# A minibinder against the kinase RsbW

The target is the serine/threonine-protein kinase RsbW from Paracoccaceae.

Target sequence: MSPKDIGMPEPFCLAFASTELAVRAALNELTTALFVEGHDDSVRSTAEIVLGEVLNNIVEHAYGPDRQGEIELCCESGQNALWVTVCDRGAPMPGLRLPSGRPVELDGVREDLPEGGFGWFLVHSLAENLDYCRAAGRNRLSFAVPYGHGPDPDRRDPVQD

Starting binder: MRLEEIKTPEDVEEYLEENSPYPPEVFLRYLKRRYPGFSDEEYEKILLLVLLNGYSKRVPRYRGVIRRIIERLLSQ

Predicted structure:
Amino acid sequence: MSPKDIGMPEPFCLAFASTELAVRAALNELTTALFVEGHDDSVRSTAEIVLGEVLNNIVEHAYGPDRQGEIELCCESGQNALWVTVCDRGAPMPGLRLPSGRPVELDGVREDLPEGGFGWFLVHSLAENLDYCRAAGRNRLSFAVPYGHGPDPDRRDPVQD
Amino acid sequence: MRLEEIKTPEDVEEYLEENSPYPPEVFLRYLKRRYPGFSDEEYEKILLLVLLNGYSKRVPRYRGVIRRIIERLLSQ
């Protein structure tokens, strides 16, 4: 039972345009709200990075440079994790699936990371319970940012078999 | 270096140099360029989480061991 269980935090929700400026403003509002709610630096930085990659992907690929649309962001503080949902009405993910988080091999002479590939590597590495669906013209992506790095209560040690 | 030999953050760096799909310095440069304003300690914690946790998702049979390593190192 957390010290803040009285008055469980209400979901924090924003709606904003799919522009780089609006995304930055939304991320600043979110990180401020998380700070006020008492989340530590690790949770706040992880959420900012994951959402930054997700939201920039929506701006760049779901809507693209020729189109603007609305992005809805909701964030709720749970007992063991921060739960985040992002919705938009842009183009669906190719194949109606999230890109894999598999690493993309770097060219031996190239020092820049591959566009798009590293962002999804970050998202898959930092977020848990990633879920994407497309329905009724709407993309929905949800995920969790765990508060700690303790043992997964739903998993057994694989070497104890 | 083998995974079960990891005990310190320095061991993580050595392990990742041998096994990471991305050089730590390239990854750190990406993070600082796109997400400036974190402390050096925050960047280090993020790097640890990304590289070890990402590896555990690619090799699921070691997921429990890797989570215990991450927990131990981040609690120091």

All structures and effects here come from prediction rather than measurement, and real binding may differ.

## Helix 4 and the loop before helix 2

What does R63M do in the binder's helix 4, where the arginine has no lasting target contact? It is predicted to weaken binding. The methionine finds no partner either, and although binder P21 gains contact with target F121, the contacts do not explain the loss.

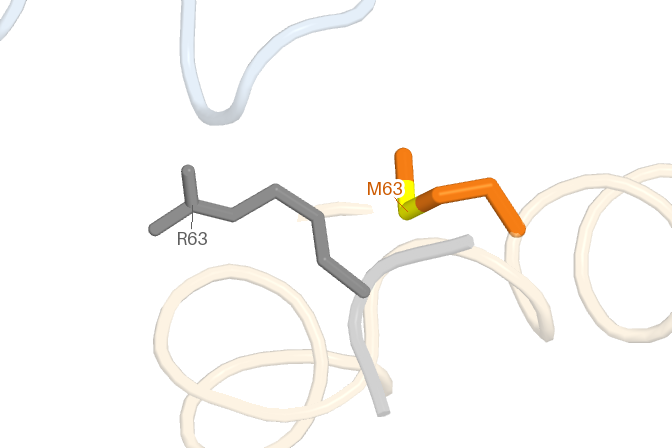
R63M, with no target residue near enough to draw; close-ups show old side chains in gray, new ones in orange and target residues in blue. Here and below, any dashes link polar atoms that lie close in one sampled model; the description keeps to bonds found in a majority of the models.

What about Y22I with P23M, in the loop before helix 2? Y22 lies against target P103, V104, L106, L113, F118 and F121 and hydrogen-bonds to the V104 backbone, while P23 grazes target L106. The pair is predicted to weaken binding greatly, and no reliable pose emerges. Isoleucine may lack the ring's reach, or the loop may need proline's stiffness.

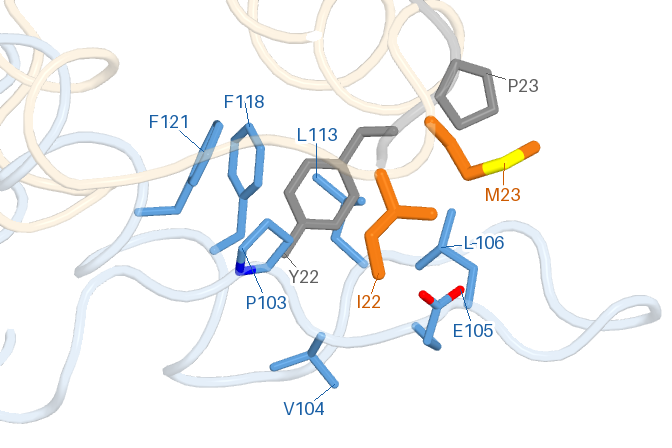
Y22I and P23M, overlaid on the earlier pose, with target P103, V104, L106, L113, F118 and F121.

## Helix 3 and the target's 101–103 loop

How do K57R, V59N and R67K fare together? K57, in helix 3, hydrogen-bonds to the backbone of target H124 and A127 and pairs with E128. Loop residue V59 has no stable contact, and R67 in helix 4 rests on target D152. This mutant is predicted to strengthen binding and becomes the incumbent, the design to beat. R57 lies against target F121 and H124 and hydrogen-bonds to S125 and the G101 backbone, while N59 and K67 hold no contact. Arginine's broad, hydrogen-bonding tip may help, but the credit cannot be divided.

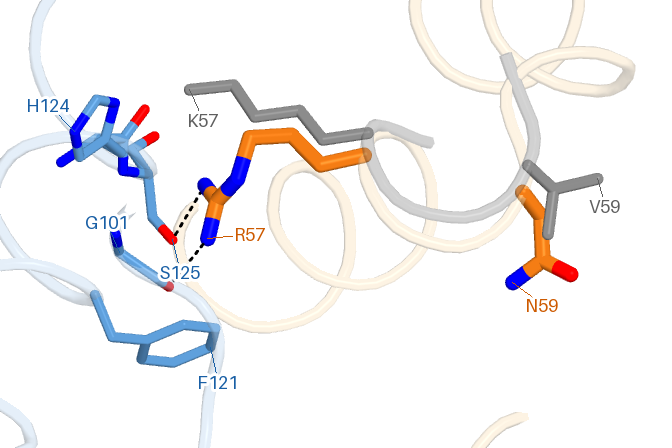
K57R and V59N, old binder overlaid on the new pose, with target G101, F121, H124 and S125.

What follows from Y22F, R29G and L49E? Y22 touches target P103, L113 and F118 and bonds to the V104 backbone. R29, in helix 2, binds target D112 and the E111 backbone, and L49, in helix 3, meets target L126 and H149. A large weakening of binding is predicted, with no dependable pose. Losing a hydroxyl, loosening a helix with glycine and putting charge beside a leucine could each contribute.

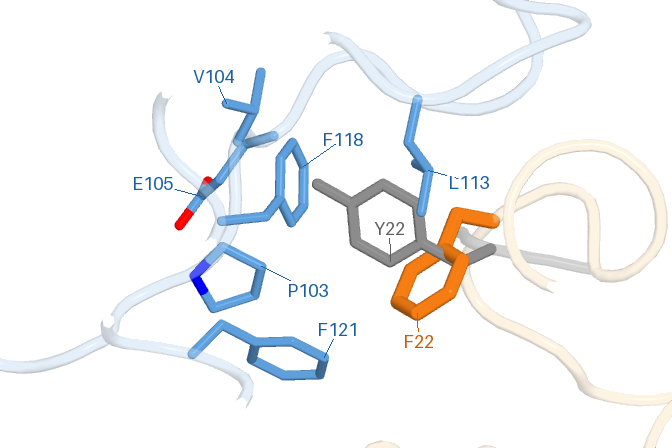
Y22F, overlaid on the earlier pose, with target P103, V104, L113, F118 and F121.

What if R58, which sits in helix 3 against target P103, reverses its charge through R58E? The replacement is predicted to strengthen binding and joins the incumbent. E58 forms a salt bridge with target R102, probably turning repulsion into attraction. Elsewhere, binder Y30 regains a hydrogen bond to target E53, while Y22 loses its hold on target V104, L113 and F118.

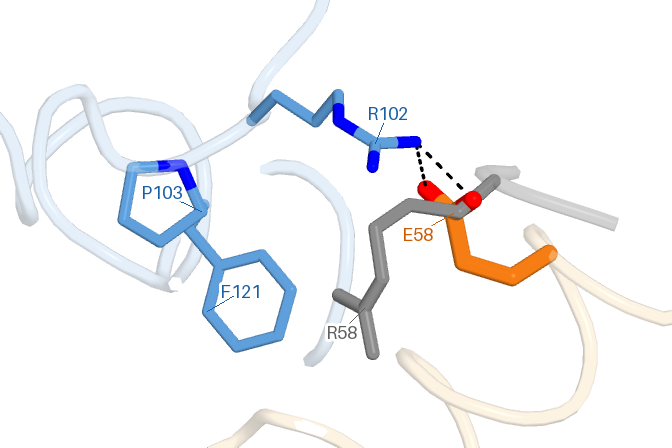
R58E with target R102, P103 and F121.

## Helix 2 and the surrounding contacts

What comes of E25Q, K67R and R68V? E25, in helix 2, pairs with target R110; in helix 4, K67 has no partner and R68 just brushes target R155. Binding is predicted to weaken sharply. The binder shifts, Q25 meets target F118, and neither R67 nor V68 holds a contact. No one replacement can be blamed.

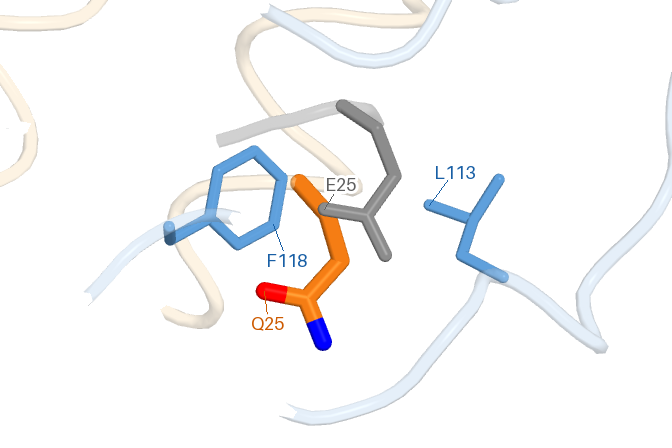
E25Q, old binder overlaid on the new pose, with target L113 and F118.

And Y22N, F27H and E42A? Y22 now rests on target F121, F27 in helix 2 on F118 and F121, and E42 in helix 3 on D41 and S45, hydrogen-bonding to the serine. These are predicted to weaken binding greatly. In a different pose, N22 bonds to the backbone of target R110, H27 meets L113 and A42 meets I49. Polar side chains plausibly suit the target's phenylalanines poorly.

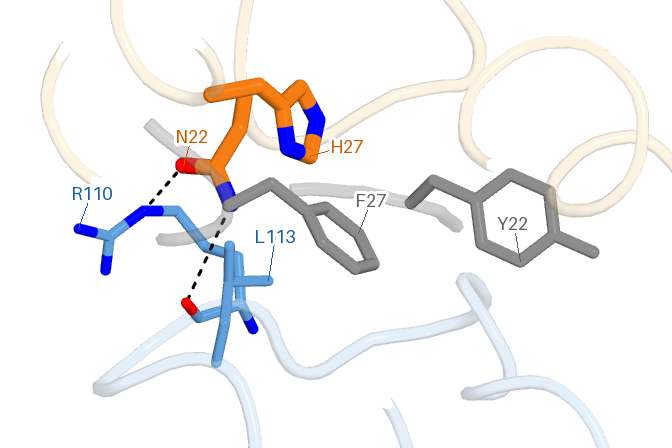
Y22N and F27H, old binder overlaid on the new pose, with target R110 and L113.

What is the effect of Y22R, I70M and S75L? Y22 touches target F121, I70 in helix 4 touches H149, and S75 near the binder's end skims H149 and G150. The prediction is for much weaker binding. None of the new side chains keeps a stable contact, so lost packing at either site may be responsible.

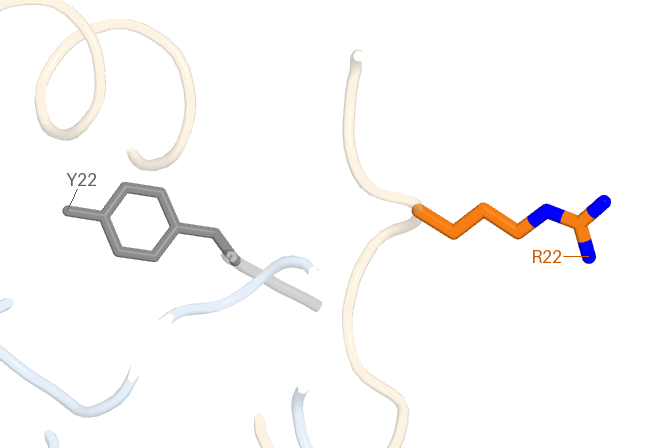
Y22R, old binder overlaid on the new pose, with no target residue near enough to draw.

How does a mutant with R29W, E42W and E71D behave? R29 bonds to the backbone of target E111, and E42 contacts D41 and S45. E71, in helix 4, lies along target H149, G150 and P151 and pairs with R155. It is predicted to weaken binding severely and cannot be placed with confidence. The tryptophans may be too bulky for these polar sites, or aspartate too short.

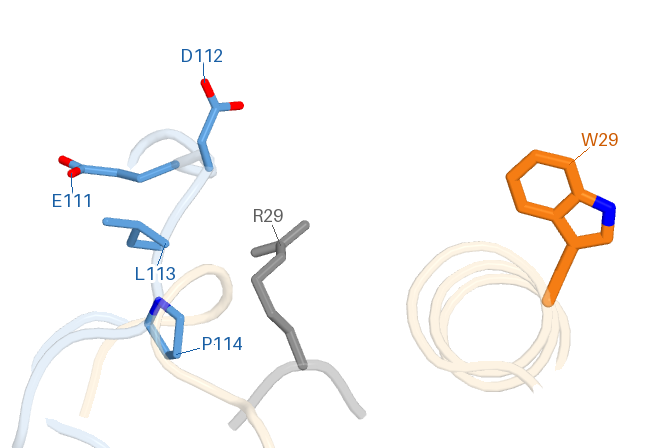
R29W, overlaid on the earlier pose, with target E111, D112, L113 and P114.

## The hydrophobic centre and its rim

What happens with V50I, V65A and E71R? V50, in helix 3, nestles among target F121, L122, S125 and L126. V65 in helix 4 has no partner, and E71 lies by target H149 and pairs with R155. Predicted binding is essentially unchanged, so the incumbent stays. I50 loses target L122 but adds a backbone hydrogen bond to S125, A65 stays out of contact, and R71 keeps only H149. The slightly larger isoleucine seems tolerated, and the salt bridge dispensable.

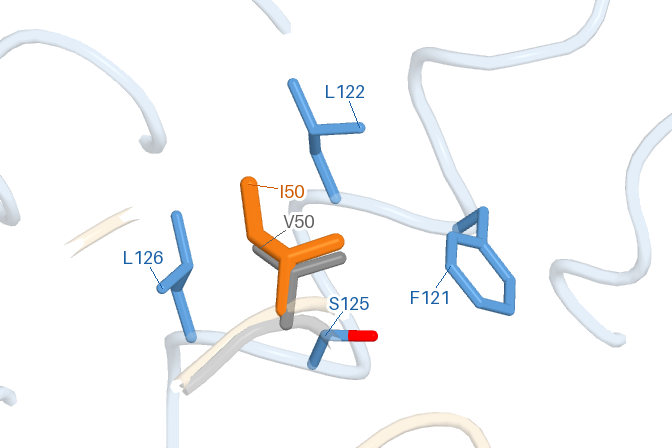
V50I with target F121, L122, S125 and L126.

What if V50I, at that same site, comes with E58R and N59V? E58 pairs with target R102, and N59 has no lasting contact. This combination is predicted to weaken binding greatly, leaving no credible pose. Since isoleucine was tolerated before, suspicion falls on returning a positive charge beside R102, though N59V may contribute.

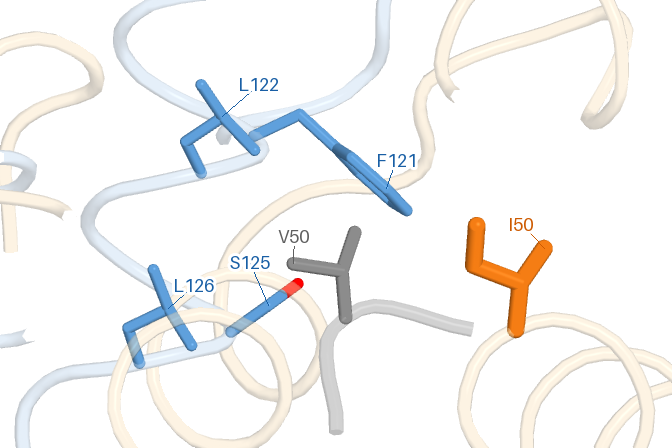
V50I, overlaid on the earlier pose, with target F121, L122, S125 and L126.

What does E25M do alone, given E25's salt bridge with target R110? It leaves predicted binding about level and is not kept. The binder adopts another pose, with M25 against target D112. The bridge appears nonessential, though the move clouds the comparison.

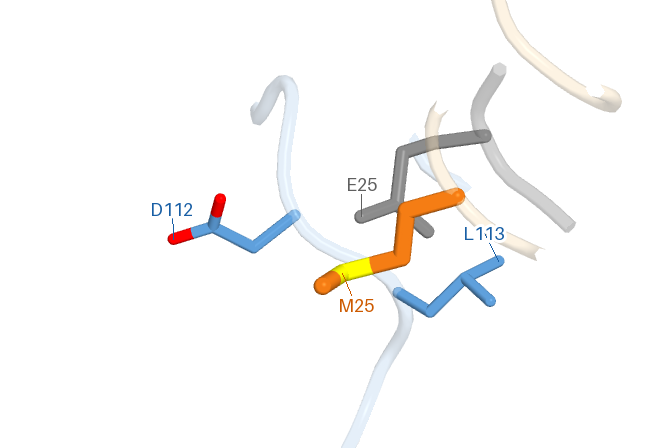
E25M, old binder overlaid on the new pose, with target D112 and L113.

What about Y30L with R68Y? Y30, in helix 2, hydrogen-bonds to target E53 and lies against F118 and L122, while R68 grazes target R155. Binding is predicted to weaken markedly, with no trustworthy pose. Leucine cannot supply tyrosine's hydrogen bond, but the replacement at 68 could matter as much.

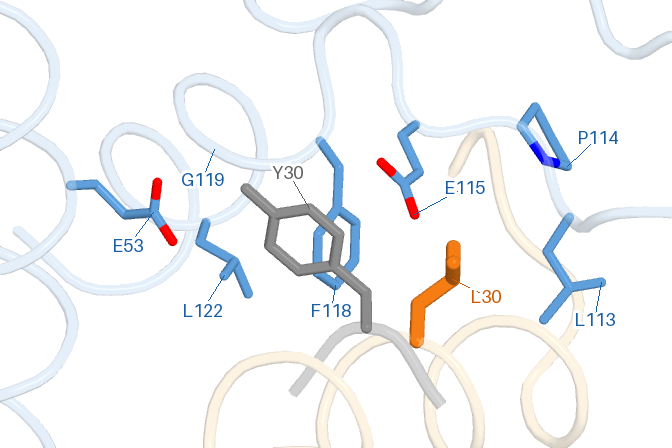
Y30L with target E53, L113, P114, F118 and L122.

## The surface of helix 4

Does K67L matter, when K67 holds no target contact? It is predicted to weaken binding greatly. L67 has no partner either; binder I70 loses target H149 and P23 loses L106, while Y22 regains V104. The contacts give no clear cause, though an exposed leucine may be unfavorable.

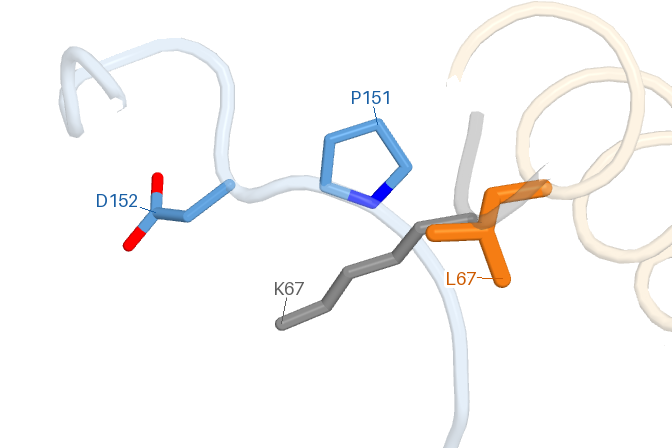
K67L with target P151 and D152.

And R68I next door, where the arginine only brushes target R155? Here too, much weaker binding is predicted. I68 makes no stable contact, and binder P23 loses target L106 as Y22 gains V104 and L113. The cause is unclear, but valine, tyrosine and isoleucine at 68 all appear in poor mutants, suggesting a preference for a polar surface.

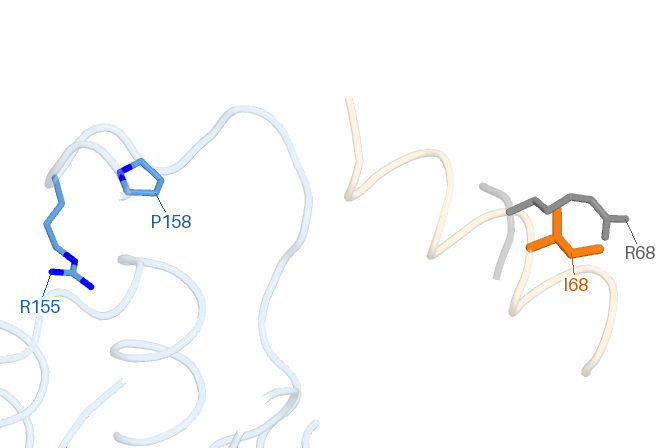
R68I with target R155 and P158.

## The target-facing sides of helices 2 and 3

How do R29L and R57E fare, where R29 bonds to the backbone of target E111 and R57 rests on H124? They are predicted to weaken binding heavily, and no convincing pose is found. Leucine gives up side-chain hydrogen bonding, and both replacements remove positive charge facing a target with acidic residues nearby, which may explain the loss.

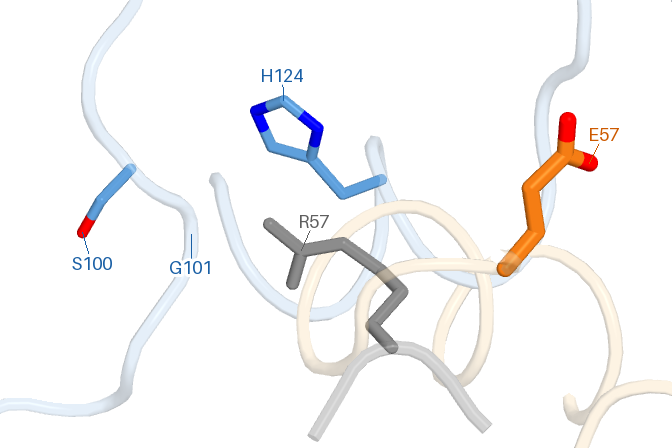
R57E, overlaid on the earlier pose, with target S100, G101 and H124.

What do F27V and I46V bring? F27 touches target F118 and F121, and I46, in helix 3, touches I49 and L126. The pair is predicted to strengthen binding and enters the incumbent. V27 keeps F118, V46 keeps both partners, and binder Y22 recovers target F118 and its bond to the V104 backbone. Smaller hydrophobic side chains may let the surfaces settle together, though neither replacement is tested alone.

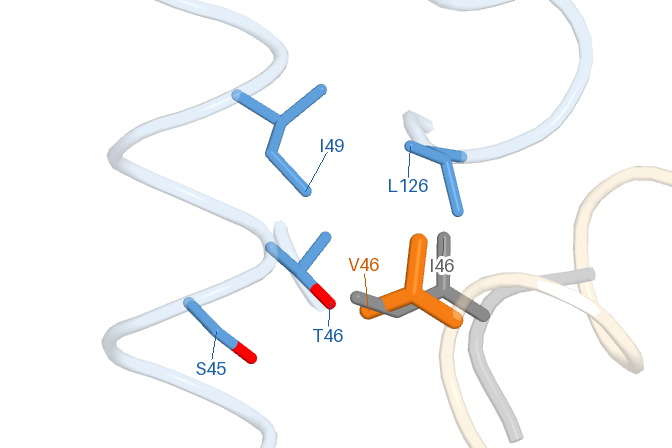
I46V with target S45, T46, I49 and L126.

What results from Y30K and R34P in helix 2? Y30 hydrogen-bonds to target E53 and lies against L113, F118 and L122, while R34 forms a salt bridge with E53. This mutant is predicted to weaken binding. The pose changes, and neither new residue holds a contact. Losing both links to E53 is a likely reason, and proline may distort the helix.

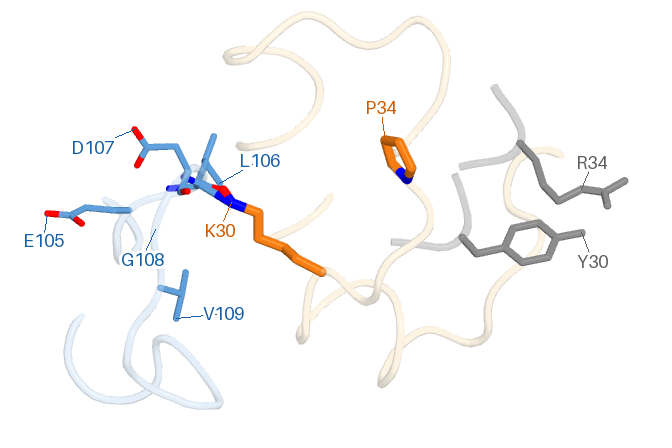
Y30K and R34P, old binder overlaid on the new pose, with target E105, L106, D107, G108 and V109.

## The interface as a whole

The best design carries F27V, I46V, K57R, R58E, V59N and R67K. It has a confidently modelled interface and is predicted to bind far more strongly than the starting binder.

Final binder: MRLEEIKTPEDVEEYLEENSPYPPEVVLRYLKRRYPGFSDEEYEKVLLLVLLNGYSRENPRYRGVIKRIIERLLSQ

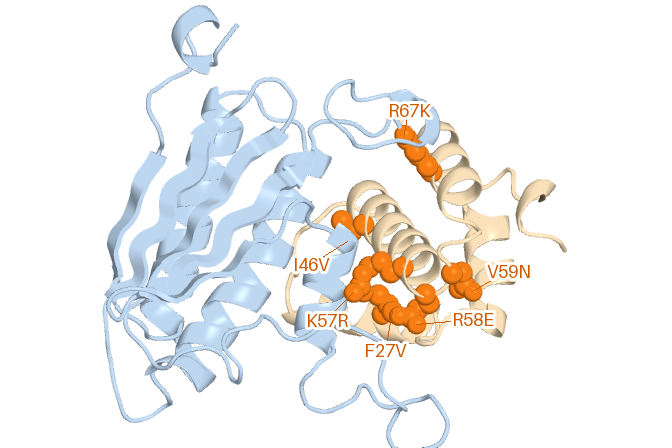
The final complex, with the target pale blue, the binder pale orange and side chains that differ from the start as orange spheres.

The predictions favor a hydrophobic centre, with modest side chains at binder positions 27, 46 and 50 covering target I49, F118, F121, L122 and L126. Tyrosine suits binder position 22, beside target P103 and F118, and position 30, which joins binder R34 and Y35 in holding target E53. Every mutant replacing Y22 or Y30 is predicted to bind less well, though each has other replacements too.

At the rim, the predictions favor glutamate at 58 opposite target R102, the clearest single gain. They also support keeping binder R57 by target H124, R29 by E111, and L49 and I70 against H149. They argue against positive charge at 58, glycine or proline in helix 2, and hydrophobic replacements at 63, 67 and 68, even though those positions make little or no target contact.